Redesigning an antibody against a DUF5615 family PIN-like protein

The target was a DUF5615 family PIN-like protein from Synechococcus elongatus.

Target sequence: MKLLIDENLSPLLAQYAEQRRGYIAEAVHNIGFKRTSDEEIFAYAITHQQVVVTINYKDFLYLAQRLDPHPGVIVIREAGLSRSQQWERLDAALEYLEDLGTDLINQILEVKGIAEFRILQIPPL

Starting antibody Fv, numbered sequentially along each chain (H: marks heavy-chain residues, L: light-chain residues, and target residues have no prefix): VH: EVQLVESGGGLVKPGGSLKLSCAASGFDFSDYLMSWVRQTPEKRLEWVAMINYNGRRKYYPDSVKGRFTISRDNAKNTLYLQMSSLRSEDTAMYYCARVGSAFRLAYWGQGTLVTVSA VL: DIQMTQSPASQSASLGESVTITCLASQTVSYLLAWYQQKPGKSPQLLIYAVDKLADGVPSRFSGSGSGTKFSFKISSLQAEDFVSYYCQQALGGRITFGGGTKLEIK

The predicted pose of the binder on its target:
């Protein structure tokens, strides 16, 4: 699984995912995008087989309904998290997905807390 | 500079036990996924264990699962491999490696030799 | 686990020639494929990761390619120091397996 960290999250999450868990990860901040829409970010992620990590549930829910098949989306639902707390949520989410042993193709993983996850099939079957 | 130094290898009888250590320096050890890889006398490379940065997740191939335990002490910057129920086919040079993105192994120690012989 | 069949097991070549080493996976693997060089008496050294990305300090005469089940490693314009052993590695699902190795010998 490859990750794309949305610009509203710390770009250090990509570095942590790589160093601490061995994932391939990029941050939108570190790619040469100057002013890009969520649609352009999601299209980029689809082309590069990347799971988007974001706090923007509403926009990515809408895009995932329209642009299938997609690699999946991880949405951190809590607001106001520090960088350390953002990593705790992402780390826990990645651990949860490892335990499930499945991909996120056409799915959204909602991260509601360190131990609170919900997977949505988007688009619905 | 990244340095990894293995120790604790030696001669052991079949069924015996041995604990390997790897001293790490030159990087923030607690930020990295770590692995043990062995090379047999026939020069085959075999992955034998991996441990995540905080030590809570450990991974093994079936050939050593239940016999080997990887662990780490982040306060001492040290990686360990506890080997038990050793067999002659466990004879190898054991390398400590730092794991990067895409599970690449860019940094290896010099190895410590384990010989399992009656 | 995924088996990696590396060929050839040995290869003879002359200085300045090009060689290609192949790894076949027992099932489709991800981009998680790497190539290593090992000099006698030394630990392996990373050359290529993520199929085609050169590790830091690795000369451009080394290259990688492939997808699915078949991956290739090429050395262009062989130098004297290149006549050593080479290994592929896959890491799908975080489970690492290596090819059997290729020993490259000078003619």
């Amino acid at each position: 699984m490859k990750l794309l960290i949305d610009e509203n999250l710390s770009p250090l999450l990509a570095q942590y995912a790589e160093q601490r868990r061995g994932y391939i990860a990029e941050a939108v901040h570190n790619i040469g995008f100057k002013r890009t829409s969520d649609e352009e970010i999601f299209a980029y992620a689809i082309t590069h087989q990347q799971v988007v990590v974001t706090i923007n549930y509403k926009d990515f829910l809408y895009l995932a309904q329209r642009l299938d098949p997609h690699p999946g989306v991880i949405v951190i639902r809590e607001a106001g998290l520090s960088r350390s707390q953002q990593w705790e949520r992402l780390d826990a989410a990645l651990e949860y997905l490892e335990d499930l042993g499945t991909d996120l193709i056409n799915q959204i993983l909602e991260v509601k807390g360190i131990a609170e996850f919900r997977i949505l099939q988007i688009p619905p079957l | 500079e990244v340095q990894l130094v293995e120790s604790g290898g030696g001669l052991v009888k079949p069924g015996g036990s041995l604990k390997l250590s790897c001293a790490a320096s030159g990087f923030d050890f607690s930020d990295y996924l770590m692995s043990w890889v062995r090379q047999t006398p026939e020069k085959r490379l075999e992955w034998v264990a991996m441990i995540n940065y905080n030590g809570r997740r450990k991974y093994y191939p079936d050939s050593v699962k239940g016999r080997f335990t990887i662990s780490r002490d982040n306060a001492k910057n040290t990686l360990y491999l506890q080997m038990s129920s050793l067999r002659s086919e466990d004879t190898a040079m054991y390398y400590c490696a730092r794991v990067g993105s895409a599970f690449r192994l860019a940094y290896w120690g010099q190895g410590t030799l384990v010989t399992v012989s009656a | 686990d995924i088996q990696m069949t590396q060929s050839p097991a040995s290869q003879s070549a002359s200085l300045g020639e090009s060689v290609t080493i192949t790894c076949l996976a027992s099932q489709t693997v991800s981009y998680l494929l790497a190539w290593y060089q090992q000099k006698p008496g030394k630990s392996p050294q990373l050359l290529i990761y993520a199929v085609d990305k050169l590790a830091d300090g690795v000369p451009s005469r080394f290259s990688g390619s492939g997808s699915g089940t078949k991956f290739s490693f090429k050395i262009s314009s062989l130098q004297a120091e290149d006549f050593v052993s080479y290994y592929c590695q896959q890491a799908l699902g975080g489970r690492i397996t290596f090819g059997g190795g290729t020993k490259l010998e000078i003619k």

All structures and binding effects here were predicted from computer models of the interface, not measured.

Design 1. The H:F103Y variant was predicted to bind the target better than the starting antibody. In CDR-H3, H:Phe103 had rested on Gly22 in a target loop. The tyrosine kept the ring and added a hydroxyl, but only brushed Arg21, Gly22 and Tyr23, while H:Tyr53 lost its packing against Trp87. These contacts did not explain the gain. This became the working design.

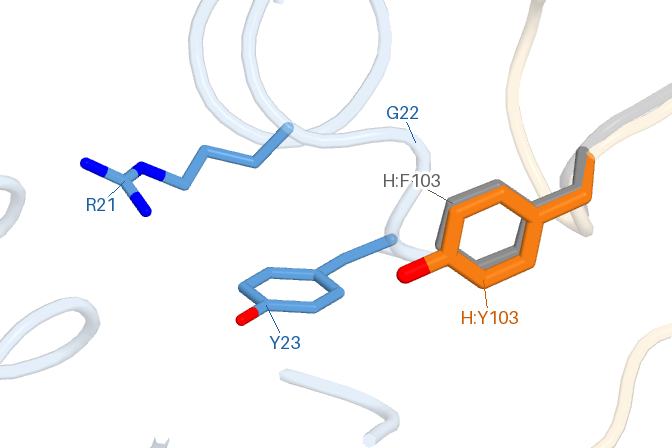
H:F103Y beside target Arg21, Gly22 and Tyr23, with the old side chain in gray, the new one in orange and target residues in blue. Each close-up shows one of several predicted models, with close polar atoms joined by dashes; the discussion ignores those that don't recur across predictions.

Design 2. Modelling placed H:Y59F/L:Y31K far below the working design, with no reliable bound structure. H:Tyr59 in CDR-H2 had hydrogen-bonded to Glu98, which phenylalanine's ring cannot do. L:Tyr31 in CDR-L1 had bonded to the Met1 backbone and packed against Lys2 and Ile24. A lysine there would give up the ring and bring positive charge toward Lys2. Either replacement could have been responsible, and both were dropped.

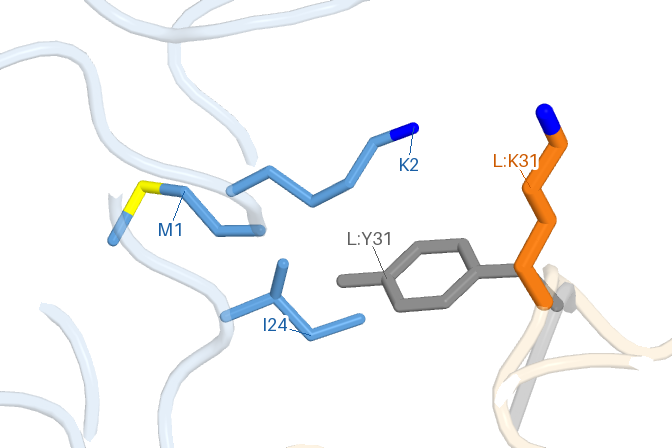
L:Y31K with target Met1, Lys2 and Ile24.

Design 3. After H:L33D/H:G100E/L:Y31E, the antibody was expected to bind far more loosely, and the model could not place it with confidence. H:Leu33 in CDR-H1 had shared a backbone hydrogen bond with Gln19, H:Gly100 had lain lightly against Glu18 and Gly22, and L:Tyr31 had covered Lys2 and Ile24. Three new acids may have been costly to bury, particularly the one near Glu18. None was kept.

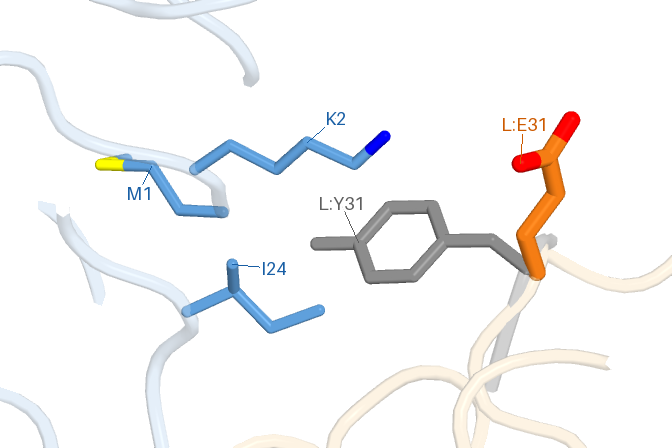
L:Y31E, laid onto the earlier design's pose, with target Met1, Lys2 and Ile24.

Design 4. Introducing H:D31N/H:Y53S severely impaired predicted binding and left the docking uncertain. H:Asp31 in CDR-H1 had formed a salt bridge and a backbone hydrogen bond with Arg20. H:Tyr53 in CDR-H2 had packed on Arg20 and Asp91 and hydrogen-bonded to the latter. Asparagine lacks the charge and serine the reach, so the pair probably loosened the hold on Arg20 from two sides. The working design stood.

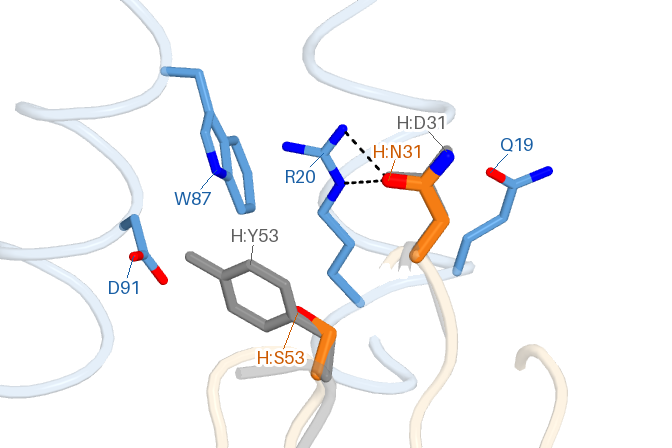
H:Y53S and H:D31N with target Gln19, Arg20, Trp87 and Asp91.

Design 5. As a result of H:D31G/H:R57S/H:S101L, computed affinity fell sharply, and no dependable complex emerged. The replacements removed the acid that paired with Arg20 and the CDR-H2 arginine that paired with Glu95 and Asp99. They also put a bulky leucine where H:Ser101 had fitted against Glu18 and Ile24. Lost charge pairing was a plausible cause, though crowding could have contributed. All three were discarded.

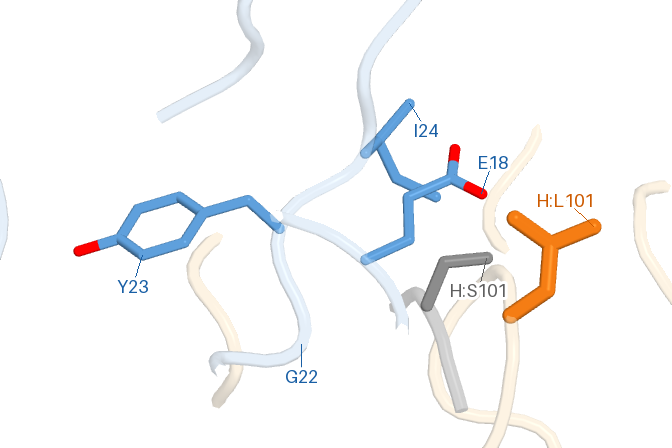
H:S101L with target Glu18, Gly22, Tyr23 and Ile24.

Design 6. The H:N52V/H:N54D/H:Y103T variant was predicted to bind worse. In CDR-H2, H:Val52 packed on Arg21, which the asparagine had only grazed. H:Asp54, at a position with no stable contact before, formed a salt bridge to Arg21 but also sat near Asp91 and Glu95. H:Thr103 kept just a faint touch on Gly22, and H:Ser101 lost its packing on Ile24. Repulsion between acids and the missing ring may have outweighed the new contacts, and the variant was set aside.

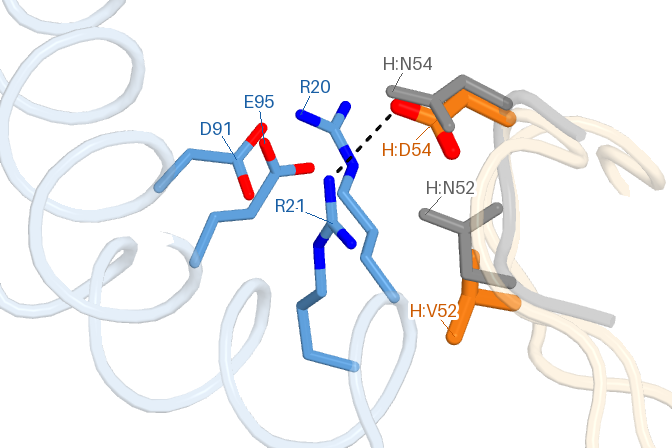
H:N52V and H:N54D with target Arg20, Arg21, Asp91 and Glu95.

Design 7. The prediction for H:Y32F/L:L32Y/L:G94Q put it above the working design. H:Phe32 gave up the tyrosine's hydrogen bond to Gln19 but still packed against it. Two light-chain positions without steady contacts joined the interface: L:Tyr32 hydrogen-bonded to the Met1 backbone, and L:Gln94 in CDR-L3 packed on Glu98. The longer side chains may have helped by widening the footprint, although no single replacement could be credited. All three were carried forward.

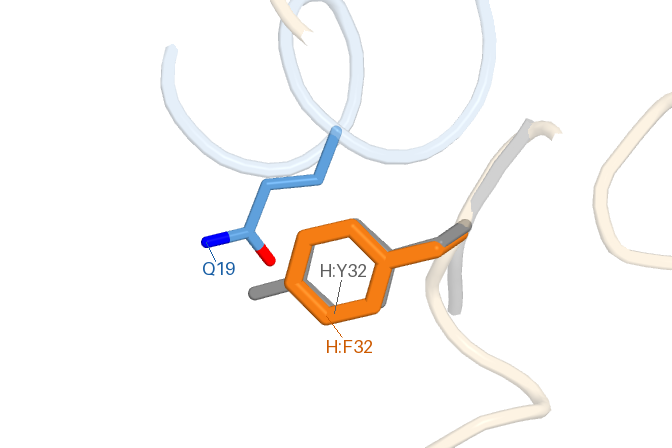
H:Y32F with target Gln19.

Design 8. With H:S101G/L:Y32L/L:G93N, the antibody was expected to bind about as before. H:Gly101 traded the serine's packing on Glu18 for light contact with Glu18, Gly22, Tyr23 and Ile24. Returning L:Tyr32 to leucine removed the bond to Met1, and L:Asn93, like the glycine before it, made no lasting contact. The replacements could have been individually neutral or could have cancelled out. The working design was unchanged.

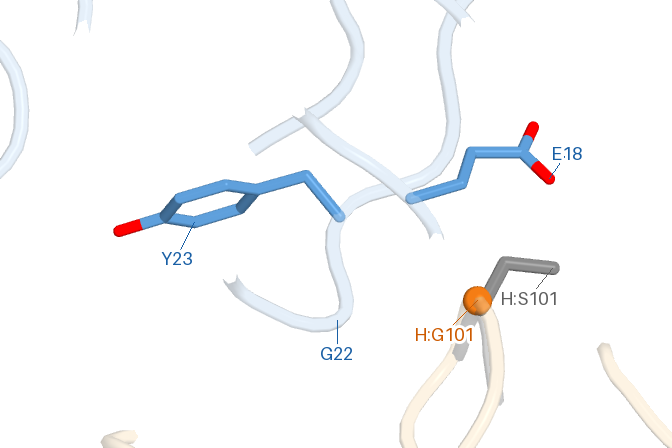
H:S101G with target Glu18, Gly22 and Tyr23.

Design 9. In the model, H:D31K/H:Y103W greatly weakened binding and yielded no trustworthy pose. Lysine put a positive charge where H:Asp31 had paired with the positive Arg20. H:Tyr103, which by now hydrogen-bonded to the Arg21 backbone and packed on Gly22, gave way to a larger ring with no hydroxyl. Repulsion, poor fit or both could account for the result. Neither replacement was kept.

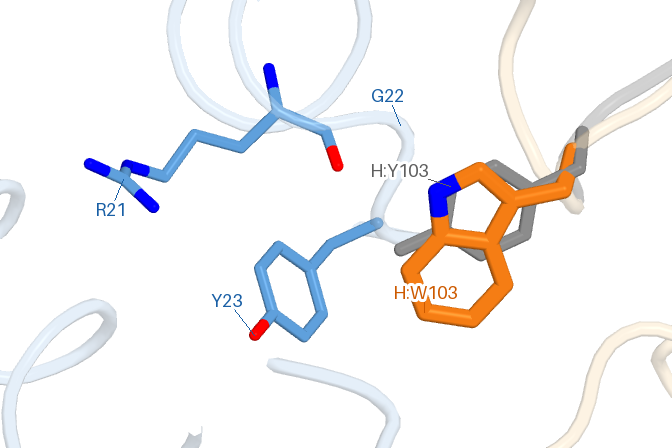
H:Y103W with target Arg21, Gly22 and Tyr23.

Design 10. Predicted affinity dropped steeply with H:R57H/H:Y59N/L:Y31E. H:His57 packed on Glu98 but lost the arginine's salt bridges to Glu95 and Asp99, and the shorter H:Asn59 lost the hydrogen bond to Glu98. L:Glu31 formed a salt bridge with Lys2 in place of the tyrosine's packing and its bond to Met1. Elsewhere, H:Arg56 paired with Glu95 and L:Gln94 bonded to Glu98. These gains apparently could not make up for the long side chains removed, and the variant was dropped.

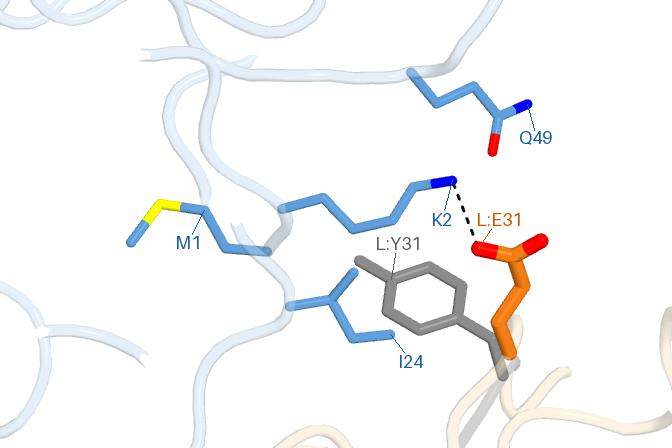
L:Y31E with target Met1, Lys2, Ile24 and Gln49.

Design 11. The H:L33G/H:S101K/H:Y103D variant was modelled as binding far worse. H:Lys101 kept the packing on Glu18, added a salt bridge to it and reached Ile24. However, H:Gly33 lost the leucine's backbone bond to Gln19 and its packing on Arg21, while H:Asp103 lost the bond to Arg21 and the packing on Gly22. The fit around this helix end and loop seemed to matter more than an extra charge pair. The working design stayed.

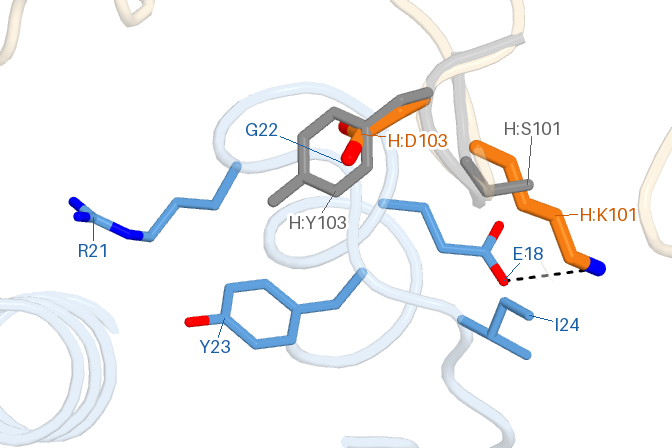
H:S101K and H:Y103D with target Glu18, Arg21, Gly22, Tyr23 and Ile24.

Design 12. Computed binding placed H:N52R/H:S101N below the working design. H:Asn101 packed on Glu18 as the serine had and added a hydrogen bond. H:Arg52 replaced the asparagine's faint contacts with salt bridges to Glu95 and Glu98, but came close to Arg21. Because acidic and basic target residues lie side by side here, a charge that attracts one may be repelled by its neighbor. The pair was not retained.

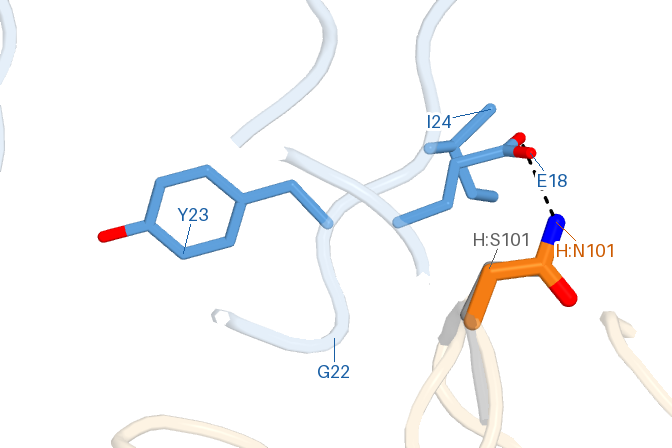
H:S101N with target Glu18, Gly22, Tyr23 and Ile24.

Design 13. After H:L33N/L:Y31G, much looser binding was predicted. H:Asn33 only skimmed the stretch from Gln19 to Gly22, without the leucine's backbone bond or its packing on Arg21. L:Gly31 lost the contacts with Met1 and Lys2 and scarcely reached Ile24. The neighboring L:Tyr32 gained packing on Tyr23 and a bond to the Ile24 backbone, but that apparently did not compensate. Both replacements were left behind.

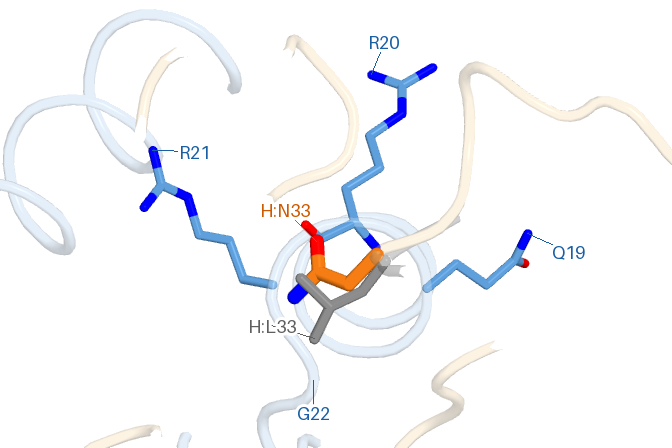
H:L33N with target Gln19, Arg20, Arg21 and Gly22.

Design 14. Introducing H:N52I/H:S101G improved predicted binding. H:Ile52 grazed Arg20 and Arg21 much as the asparagine had, and H:Gly101 exchanged packing on Glu18 for slight contact with Glu18, Gly22 and Tyr23. The new bonds appeared nearby: H:Tyr53 made a backbone hydrogen bond with Arg20, and H:Arg56 formed a salt bridge with Asp91, though it also neared Arg21. The pair may have helped indirectly, by letting CDR-H2 settle against the target. This became the working design.

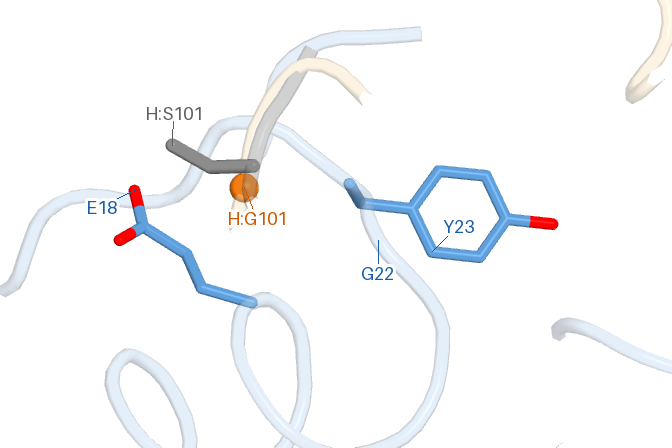
H:S101G with target Glu18, Gly22 and Tyr23.

Design 15. H:R57K/H:Y59S/H:A102F caused a large decrease in computed affinity. H:Lys57 kept the salt bridge to Asp99 but lost Glu95, suggesting that arginine's broad head was better at spanning both acids. H:Ser59 no longer reached Glu98. In CDR-H3, H:Ala102 had bonded to the Gly22 backbone and packed on Ile24, whereas phenylalanine held no stable contact, perhaps because it did not fit. H:Tyr103 also lost its backbone bond to Gly22. None of the three was adopted.

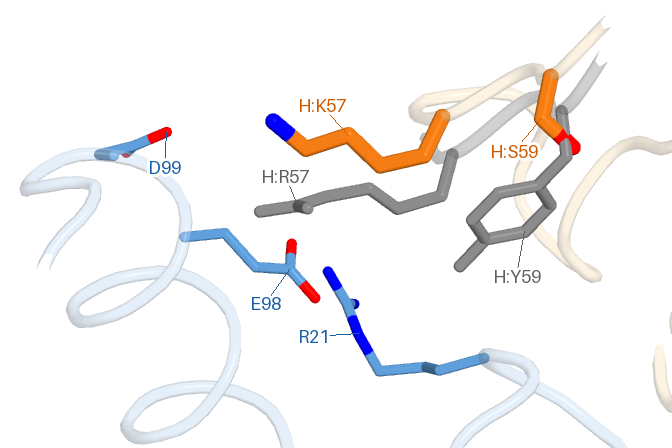
H:R57K and H:Y59S, with the old binder laid onto the new pose, beside target Arg21, Glu98 and Asp99.

Design 16. The H:L33K variant was predicted to bind worse. Lysine preserved the leucine's backbone bond to Gln19 and its packing on Arg21, and added a hydrogen bond to the Arg21 backbone. Meanwhile, H:Tyr103 lost its own bond to that backbone. The lysine may simply have displaced an existing partner while bringing positive charge next to an arginine. Leucine stayed.

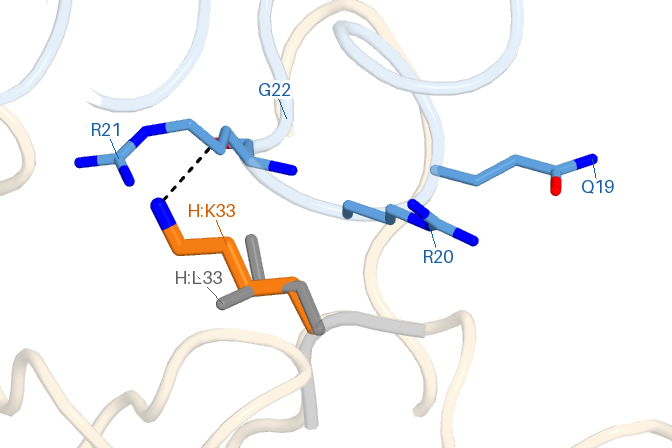
H:L33K with target Gln19, Arg20, Arg21 and Gly22.

Design 17. Modelling put H:D28T/H:I52T about level with the working design. Neither residue at H:28, in CDR-H1, made steady contact with the target. H:Thr52 packed on Arg21 more closely than isoleucine had, while H:Leu33 lost that packing, H:Tyr53 lost its backbone bond to Arg20 and H:Arg56 lost its salt bridge to Asp91. The contacts did not explain why these losses cost so little. The working design was retained.

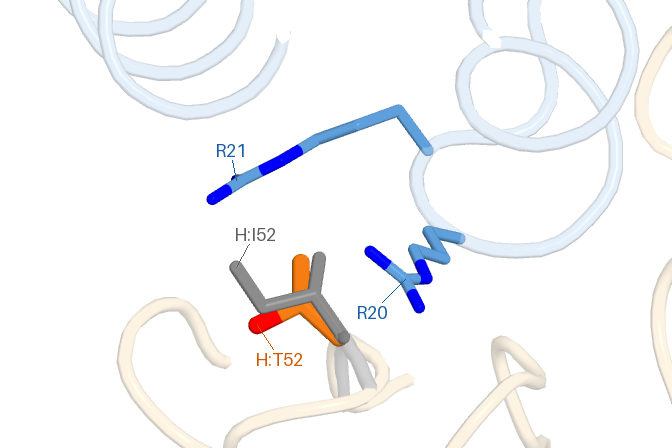
H:I52T with target Arg20 and Arg21.

The best overall was design 14, which carried H:Y32F/H:N52I/H:S101G/H:F103Y/L:L32Y/L:G94Q. It had a confidently modelled interface and was predicted to bind far better than the starting antibody.

Final sequence: VH: EVQLVESGGGLVKPGGSLKLSCAASGFDFSDFLMSWVRQTPEKRLEWVAMIIYNGRRKYYPDSVKGRFTISRDNAKNTLYLQMSSLRSEDTAMYYCARVGGAYRLAYWGQGTLVTVSA VL: DIQMTQSPASQSASLGESVTITCLASQTVSYYLAWYQQKPGKSPQLLIYAVDKLADGVPSRFSGSGSGTKFSFKISSLQAEDFVSYYCQQALGQRITFGGGTKLEIK

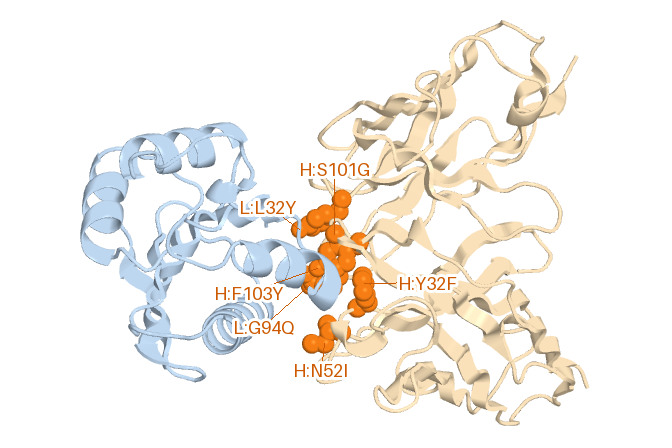
The whole final complex, with the target in pale blue, the antibody in pale orange and side chains that differ from the start as orange spheres.

Against this target, the predictions favored a close fit along Gln19 to Ile24, much of it through backbone hydrogen bonds. That meant an acid at H:31 for Arg20, an aromatic ring at H:32 against Gln19, leucine at H:33 against Arg21, and a small alanine at H:102 beside Gly22 and Ile24. Tyrosine was preferred to phenylalanine at H:103. The best design also had glycine at H:101 and an uncharged, branched residue at H:52.

On the target's acidic helical surface, the predictions favored long, polar side chains: H:Tyr53 for Trp87 and Asp91, H:Arg56 and H:Arg57 for Asp91, Glu95 and Asp99, and H:Tyr59 and L:Gln94 for Glu98. Tyrosines at L:31 and L:32 covered the patch formed by Met1, Lys2 and Ile24.

The models disfavored designs that removed the charges at H:31 or H:57, shortened the contacting tyrosines, enlarged H:Ala102 or added charge near Arg21. Most of those replacements were tested in groups, so their individual costs remained uncertain. Even so, new salt bridges repeatedly failed to rescue predicted binding when they came with nearby like charges or lost packing.